The target is a bacterial gamma-glutamylcyclotransferase AIG2-like domain-containing protein.

Target sequence: MQHYLFVYGTLRQNANHPMHQLLAEHSCFGAMARYQARLYQVDYYPGAVPSNNSADQVVGELYQLIQPELLLPALDNYEECSPQFAQPHEYRREQQSVMLENGNSVVAWVYVYNRSTKGLTLIQSGDFLADKIAQ

Starting minibinder sequence: DEPKFLALKEKLEEARKNGPPFSTLEGFLTYTKASYALIDEFVDSLEGLSAETKRRIKRNARKAVFFGPEAAVNIIIKMLEEQ

Predicted starting complex, target first:
Amino acid sequence: MQHYLFVYGTLRQNANHPMHQLLAEHSCFGAMARYQARLYQVDYYPGAVPSNNSADQVVGELYQLIQPELLLPALDNYEECSPQFAQPHEYRREQQSVMLENGNSVVAWVYVYNRSTKGLTLIQSGDFLADKIAQ
Amino acid sequence: DEPKFLALKEKLEEARKNGPPFSTLEGFLTYTKASYALIDEFVDSLEGLSAETKRRIKRNARKAVFFGPEAAVNIIIKMLEEQ
Repeated sequence: MQHYLFVYGTLRQNANHPMHQLLAEHSCFGAMARYQARLYQVDYYPGAVPSNNSADQVVGELYQLIQPELLLPALDNYEECSPQFAQPHEYRREQQSVMLENGNSVVAWVYVYNRSTKGLTLIQSGDFLADKIAQ
Repeated sequence: DEPKFLALKEKLEEARKNGPPFSTLEGFLTYTKASYALIDEFVDSLEGLSAETKRRIKRNARKAVFFGPEAAVNIIIKMLEEQ
């Protein structure tokens, strides 16, 4: 089974988080993509929640995973959704449909935000890095 | 400026120096295990904070520690000042 990962926050190439290096060494960049979701500023990191509104779009990066059986447990640990972390987890890893610029859809793993968004600031652009640059 | 923050920084620096490069999977897992334990113990020992506030501080410090021990300590201090 082909494994893809869609990242929209601190794991993105230009977010400059050191964890991106682990991702880059165990994957191939595929494309920029969009995920129909709302993007929130959780703390110093974002969270995306799926949306039924096609106007809600989150900007991210799609990676083809080389050794998903090794990388995904490490990313689960980084996102604190491995079994050793107390429930409820802040993120859950789910298969979600993401859309490429050419209009094609790809099923990819996504770390979906799993806590209440009440009181969180919406990132209106849907792009975690665009808002950081504007700030 | 408080000795406990300096002590945490030094322990995190030791964990970083004594493990494999954290850009490798082994190095990442080793550093994560050591650094998270140190962060969790430190934050859990703080008085006057709710369990939810401690959870938030731990989560942010755990993400920051990969930039280096100083970043983890600085985010803890910043979030304490926001309380």

All structures and effects on binding described here are computed predictions, not laboratory measurements.

Round 1 makes two substitutions in the starting binder, L25->I and F67->K. L25, in helix 2, rests against the target's L22 and L70, while F67, in helix 3, covers its N16, H17 and P18. The pair is predicted to improve binding and becomes the baseline. I25 keeps target L70 and trades L22 for H26, K67 holds on to H17, and the binder's F66 shifts from target P18 to M19. A branched side chain may fit position 25 better, or lysine may suit the partly polar surroundings of position 67, but neither change can be credited alone.

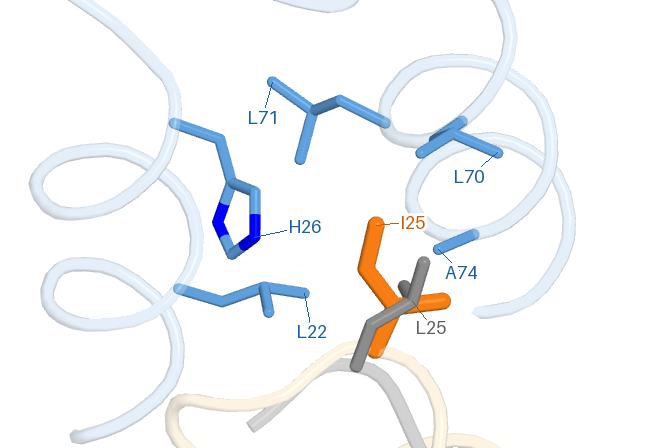
L25->I beside target L22, H26 and L70, with the old side chain in gray, the new one in orange and target residues in blue. Dashes in these pictures mark polar contacts in a single prediction; the text goes by what most predictions agree on, which may be fewer bonds.

Round 2 combines S23->Y with the reversion I25->L. The binder's S23 lies in a loop against target Q21, and I25 touches target H26 and L70. Predicted binding is essentially unchanged, so the baseline stays. Y23 still meets Q21, L25 regains target L22, and the binder's Y36 parts from target F85. The tyrosine finds no new partner, which may explain the lack of gain, although opposing effects of the substitutions could also cancel.

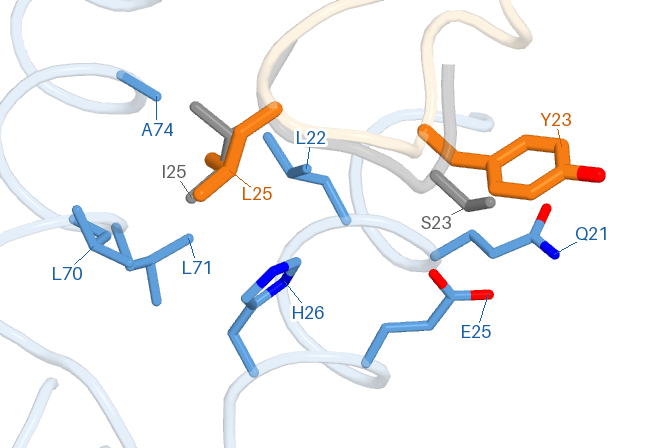
S23->Y and I25->L near target Q21, L22, H26 and L70.

Round 3 tries N60->W in helix 3. The asparagine sits against the target's D43 and Y45, hydrogen bonding to D43 and to the backbone of Y44. This substitution is expected to reduce affinity sharply and is dropped. W60 touches the same stretch of loop without those hydrogen bonds, and the binder's E82 also loses its bond to target Y44. The site probably needs a compact polar group whose bonding a large ring cannot replace.

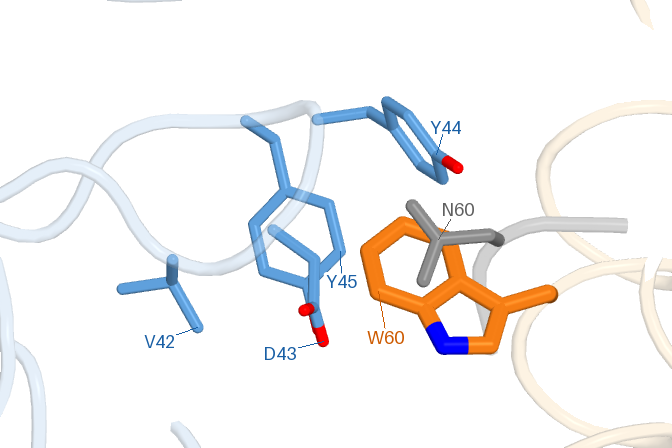
N60->W against target D43, Y44 and Y45.

Round 4 pairs I25->F with R55->S. I25 contacts target H26 and L70; R55, in helix 3, forms a salt bridge with target E90 and lies against the like-charged R115. The calculation strongly disfavors the pair. F25 reaches further, adding target L22, L71 and A74, but S55 has no lasting partner, and the binder's R59 loses interactions with target Y45, Y78 and E79. Weakening this polar network may outweigh the added hydrophobic contact, or the bulkier ring may itself shift the binder.

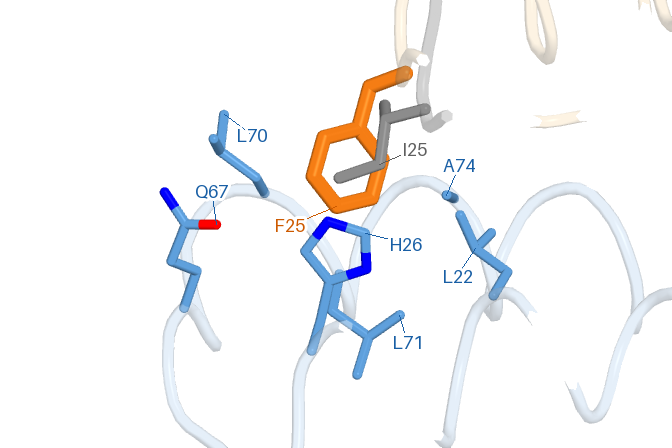
I25->F among target L22, H26, L70, L71 and A74.

Round 5 reverses a charge in helix 3 with R59->D. The arginine forms salt bridges with the target's E79, E80 and E90, leans on Y45 and hydrogen bonds to the backbone of Y78. Predicted binding is reduced, and R59 stays. D59 pairs with target R115 but sits close to E80 and E90, and the binder's R55 loses its own bridge to E90. Placing a negative charge in an acidic patch is the likely cost.

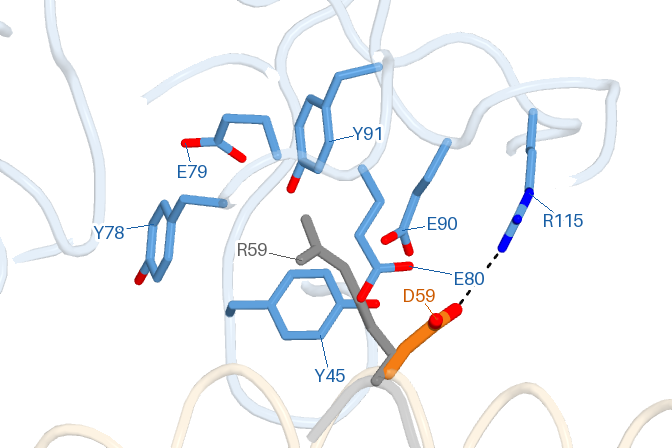
R59->D with target Y45, E79, E80, E90 and R115.

Round 6 makes Y36->M in helix 2, where the tyrosine touches target F85. The substitution is predicted to be neutral and is not adopted. Methionine keeps the F85 contact, while the binder's M79 loses touch with target Y44. An aromatic ring seems unnecessary at position 36.

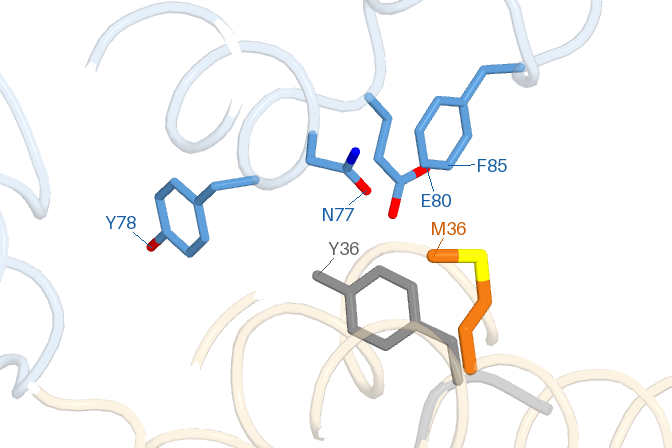
Y36->M near target N77, Y78 and F85.

Round 7 introduces N60->R and F66->W, both in helix 3. N60 hydrogen bonds to target D43 and Y44, and F66 nestles against target H17, M19 and Y78. Together they are predicted to impair binding severely. R60 gains a salt bridge to D43 but lacks the bond to the Y44 backbone, and W66 loses H17. The binder's K63 also gives up its backbone bond to H17, and R55 loses contacts with target E90 and R115. The larger side chains may keep the helix from seating properly, though their separate shares are unknown.

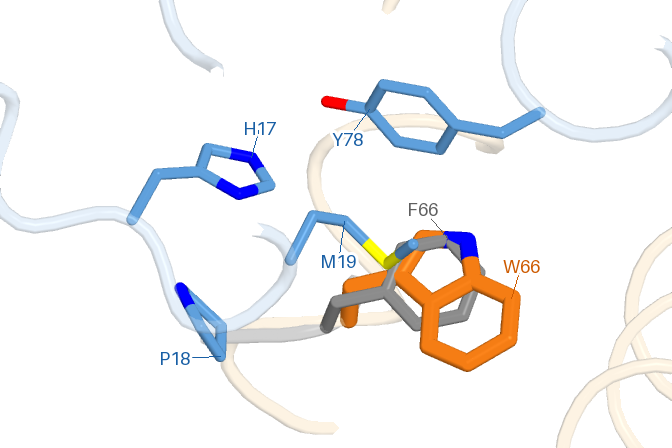
F66->W beside target H17, P18, M19 and Y78.

Round 8 tests L29->F in helix 2, where the leucine only grazes target N77. The change is expected to enhance affinity and enters the baseline. F29 lies against the target's A74 and N77, with no other contacts gained or lost. The ring probably spans a gap to this target helix that leucine leaves open.

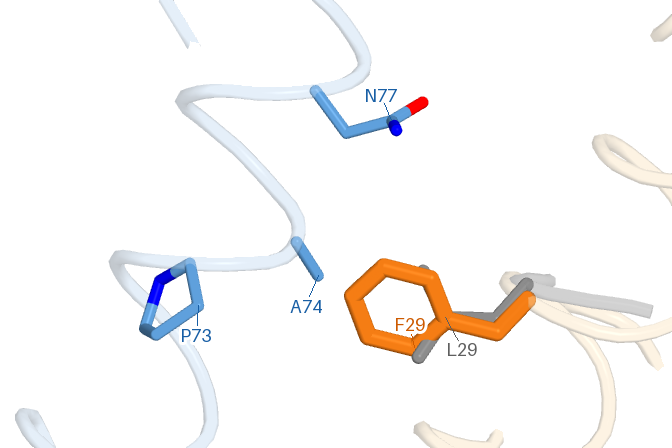
L29->F facing target P73, A74 and N77.

Round 9 applies I25->L and E52->D. In the current baseline, I25 touches target H26, L70 and L71, and E52, in helix 3, forms a salt bridge with target R115. The combination is predicted to be deleterious and is set aside. L25 keeps the same neighbors, whereas D52 no longer engages the target. The shorter acid's failure to reach R115 is the more visible explanation, but leucine could also fit less well.

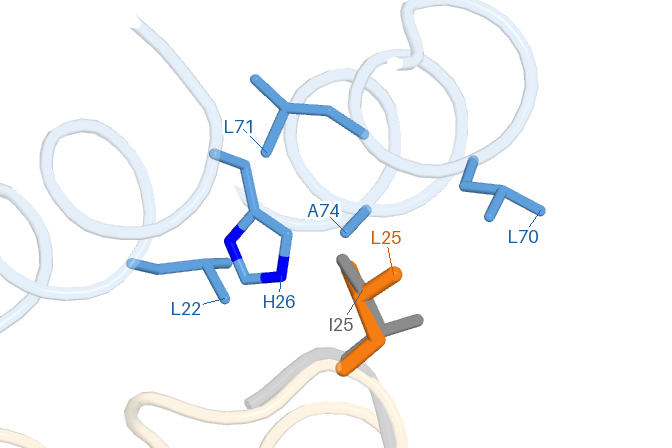
I25->L beside target H26, L70 and L71.

Round 10 couples F29->H with R56->G. F29 rests on target A74 and N77, while R56, in helix 3, pairs with target D43. Predicted binding is greatly reduced. H29 retains only A74, G56 offers nothing to D43, and the bridge from binder E52 to target R115 disappears too. Poorer hydrophobic contact, lost charge pairing and glycine's tendency to destabilize helices could all contribute.

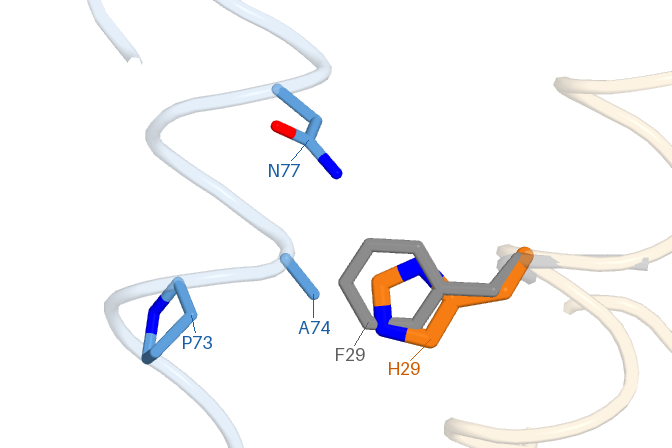
F29->H near target P73, A74 and N77.

Round 11 makes F29->I and R59->K, replacing the ring on target A74 and N77 and the arginine that bridges target E79, E80 and E90. This pair is heavily disfavored by the calculation. I29 makes no stable contact. K59 keeps the salt bridge to E90 but not those to E79 and E80, and no longer bonds to the target's Y78 backbone. Preserving hydrophobicity and charge is apparently not enough: the reach of the ring, the broad bonding of arginine's guanidinium group, or both seem to matter.

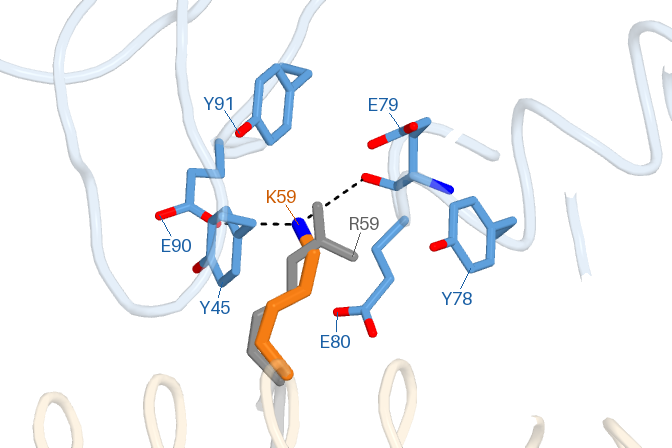
R59->K among target Y45, Y78, E79, E80 and E90.

Round 12 brings together F28->I and K67->H. F28, in helix 2, is surrounded by target M19, L22, A74, N77 and Y78, and K67 lies along target H17 and P18. The substitutions are predicted to impair binding, leaving the baseline in place. H67 keeps the lysine's partners, but I28 reaches only M19, and the binder's N60 loses its bond to target Y44. An underfilled hydrophobic pocket is the likely cause, which new contacts from binder I25 to target L22 and binder T32 to target N77 do not appear to offset.

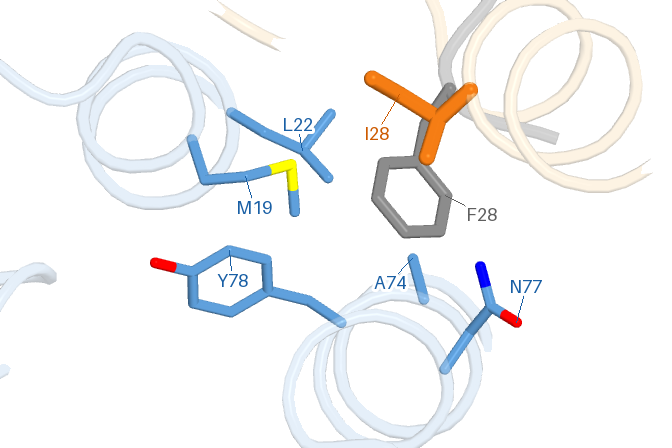
F28->I amid target M19, L22, A74, N77 and Y78.

Round 13 tries Y36->I with R55->H. Here Y36 only brushes target N77, Y78 and F85, and R55 lies alongside target R115. The pair is expected to reduce affinity substantially. I36 contacts F85 and H55 hydrogen bonds to R115, but the binder's E52, K63 and K78 lose polar links to target R115, Y78 and Y44, respectively. As in round 4, replacing R55 accompanies losses elsewhere, so it may support the surrounding network, although neither round isolates it.

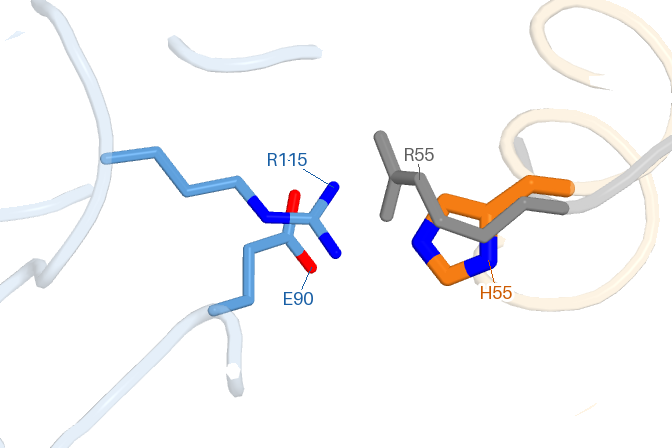
R55->H next to target E90 and R115.

Round 14 combines T32->S in helix 2 with K63->I in helix 3. T32 makes marginal contact with target N77. K63 forms a salt bridge with target E79, touches Y45, hydrogen bonds to Y78 and bonds through its own backbone to H17. Predicted binding is improved, and both substitutions join the baseline. S32 remains marginal. I63 keeps Y45 and the backbone bond but gives up Y78 and E79, and the binder's K78 loses its hydrogen bond to target Y44. The contacts do not explain the gain; possibly isoleucine costs less to bury than a charged lysine, though S32 may contribute.

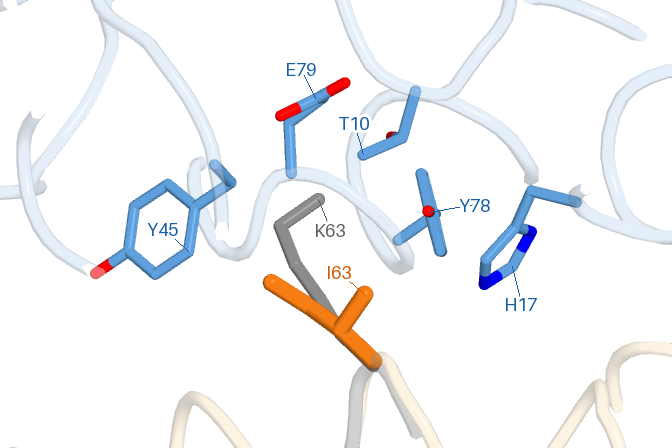
K63->I with target H17, Y45, Y78 and E79.

Round 15 introduces S23->N and R62->Y. S23 touches target Q21, and R62, in helix 3, makes a salt bridge with target E80. The calculation disfavors this variant, and it is not kept. Both new residues stay against the same partners, but Y62 cannot pair charges with E80, and the binder's M79 leaves target Y44. The missing salt bridge is a plausible cause, given how acidic this part of the target is.

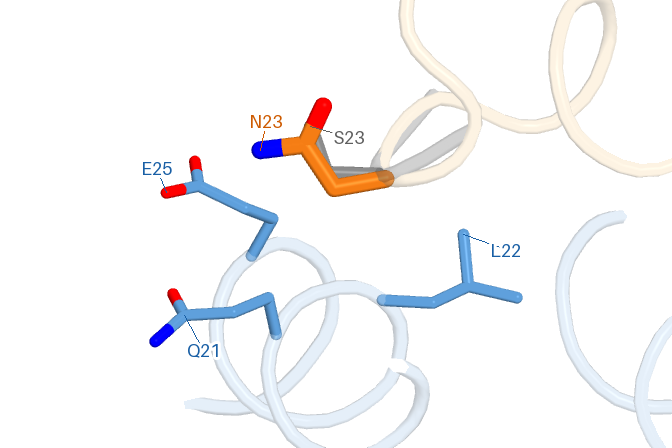
S23->N near target Q21, L22 and E25.

Round 16 makes F22->I in the binder loop, where the ring rests on target P18. Predicted binding stays about the same, and the baseline keeps F22. I22 only skims the target's P18 and L22, suggesting that close contact here contributes little.

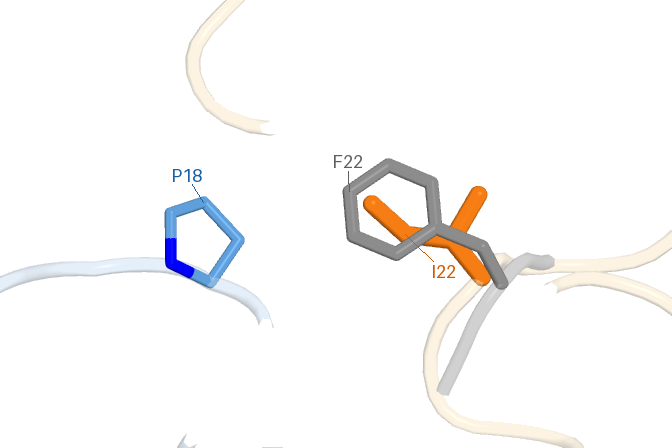
F22->I beside target P18.

Round 17 tests K67->W, replacing the lysine that lies along target H17 and P18. The calculation neither favors nor disfavors it, so K67 remains. W67 keeps both partners and adds a hydrogen bond to the backbone of target N16. Elsewhere, binder I25 and R55 regain target L22 and E90, respectively, while binder F29 loses target P73. Position 67 appears to tolerate quite different side chains, and the added contacts bring no clear predicted benefit.

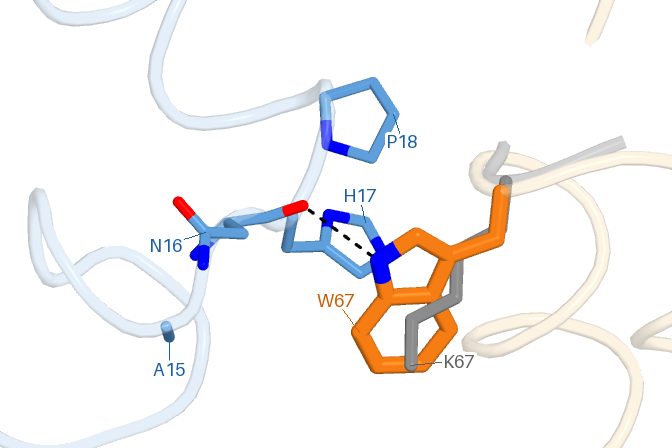
K67->W along target N16, H17 and P18.

Round 18 pairs K9->I with F22->I. K9, in helix 1, has no persistent contact with the target, and F22 sits on target P18. The pair is predicted to be neutral and is not carried forward. I9 likewise stays out of the interface, and I22 again just grazes target P18 and L22, consistent with round 16.

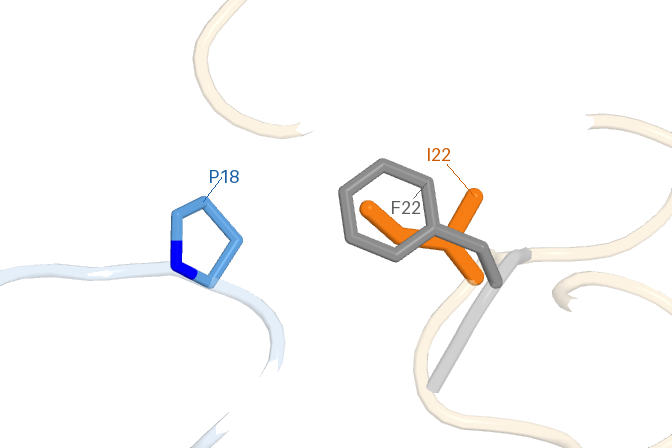
F22->I shown with target P18.

The best design overall is the baseline set in round 14, which carries L25->I, L29->F, T32->S, K63->I and F67->K. Its predicted binding is greatly improved over the start, and its interface is modelled with confidence.

Final sequence: DEPKFLALKEKLEEARKNGPPFSTIEGFFTYSKASYALIDEFVDSLEGLSAETKRRIKRNARIAVFKGPEAAVNIIIKMLEEQ

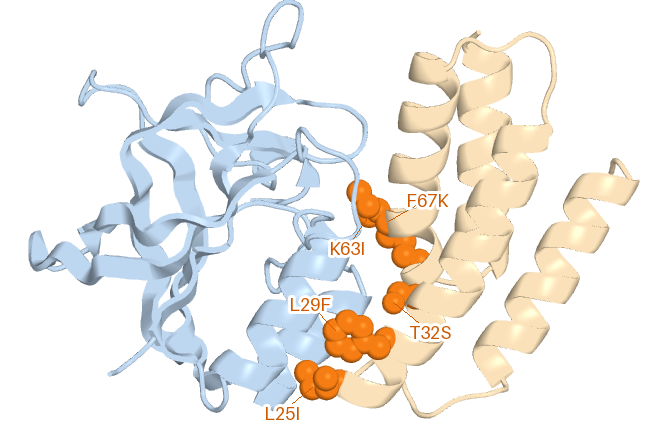
The whole final complex, with the target in pale blue, the binder in pale orange and side chains that differ from the start as orange spheres.

Against this target, the predictions favor a binder with hydrophobic side chains on helix 2 and a polar, largely basic cluster on helix 3. On helix 2, they favor phenylalanine at 28, filling the pocket around target M19, L22 and Y78, and at 29, covering target P73, A74 and N77. F29 is the only gain traced to a single substitution. Isoleucine suits position 25, though its advantage over leucine is not isolated.

On helix 3, the best supported preferences are arginine at 59, facing target E79, E80 and E90, and asparagine at 60, bonding to target D43 and the Y44 backbone. Paired substitutions also support keeping the binder's E52, R55, R56, R62 and F66, and placing isoleucine at 63 together with serine at 32. Helix 4 meets target Y44 through I75, K78, M79 and E82, all untested. Binder positions 22, 36 and 67 each accept an alternative with little predicted effect. The calculations argue against an acid at 59 or bulk at 60 and, less directly, against shrinking the rings at 28 and 29 or replacing the arginines that face the target's acidic residues.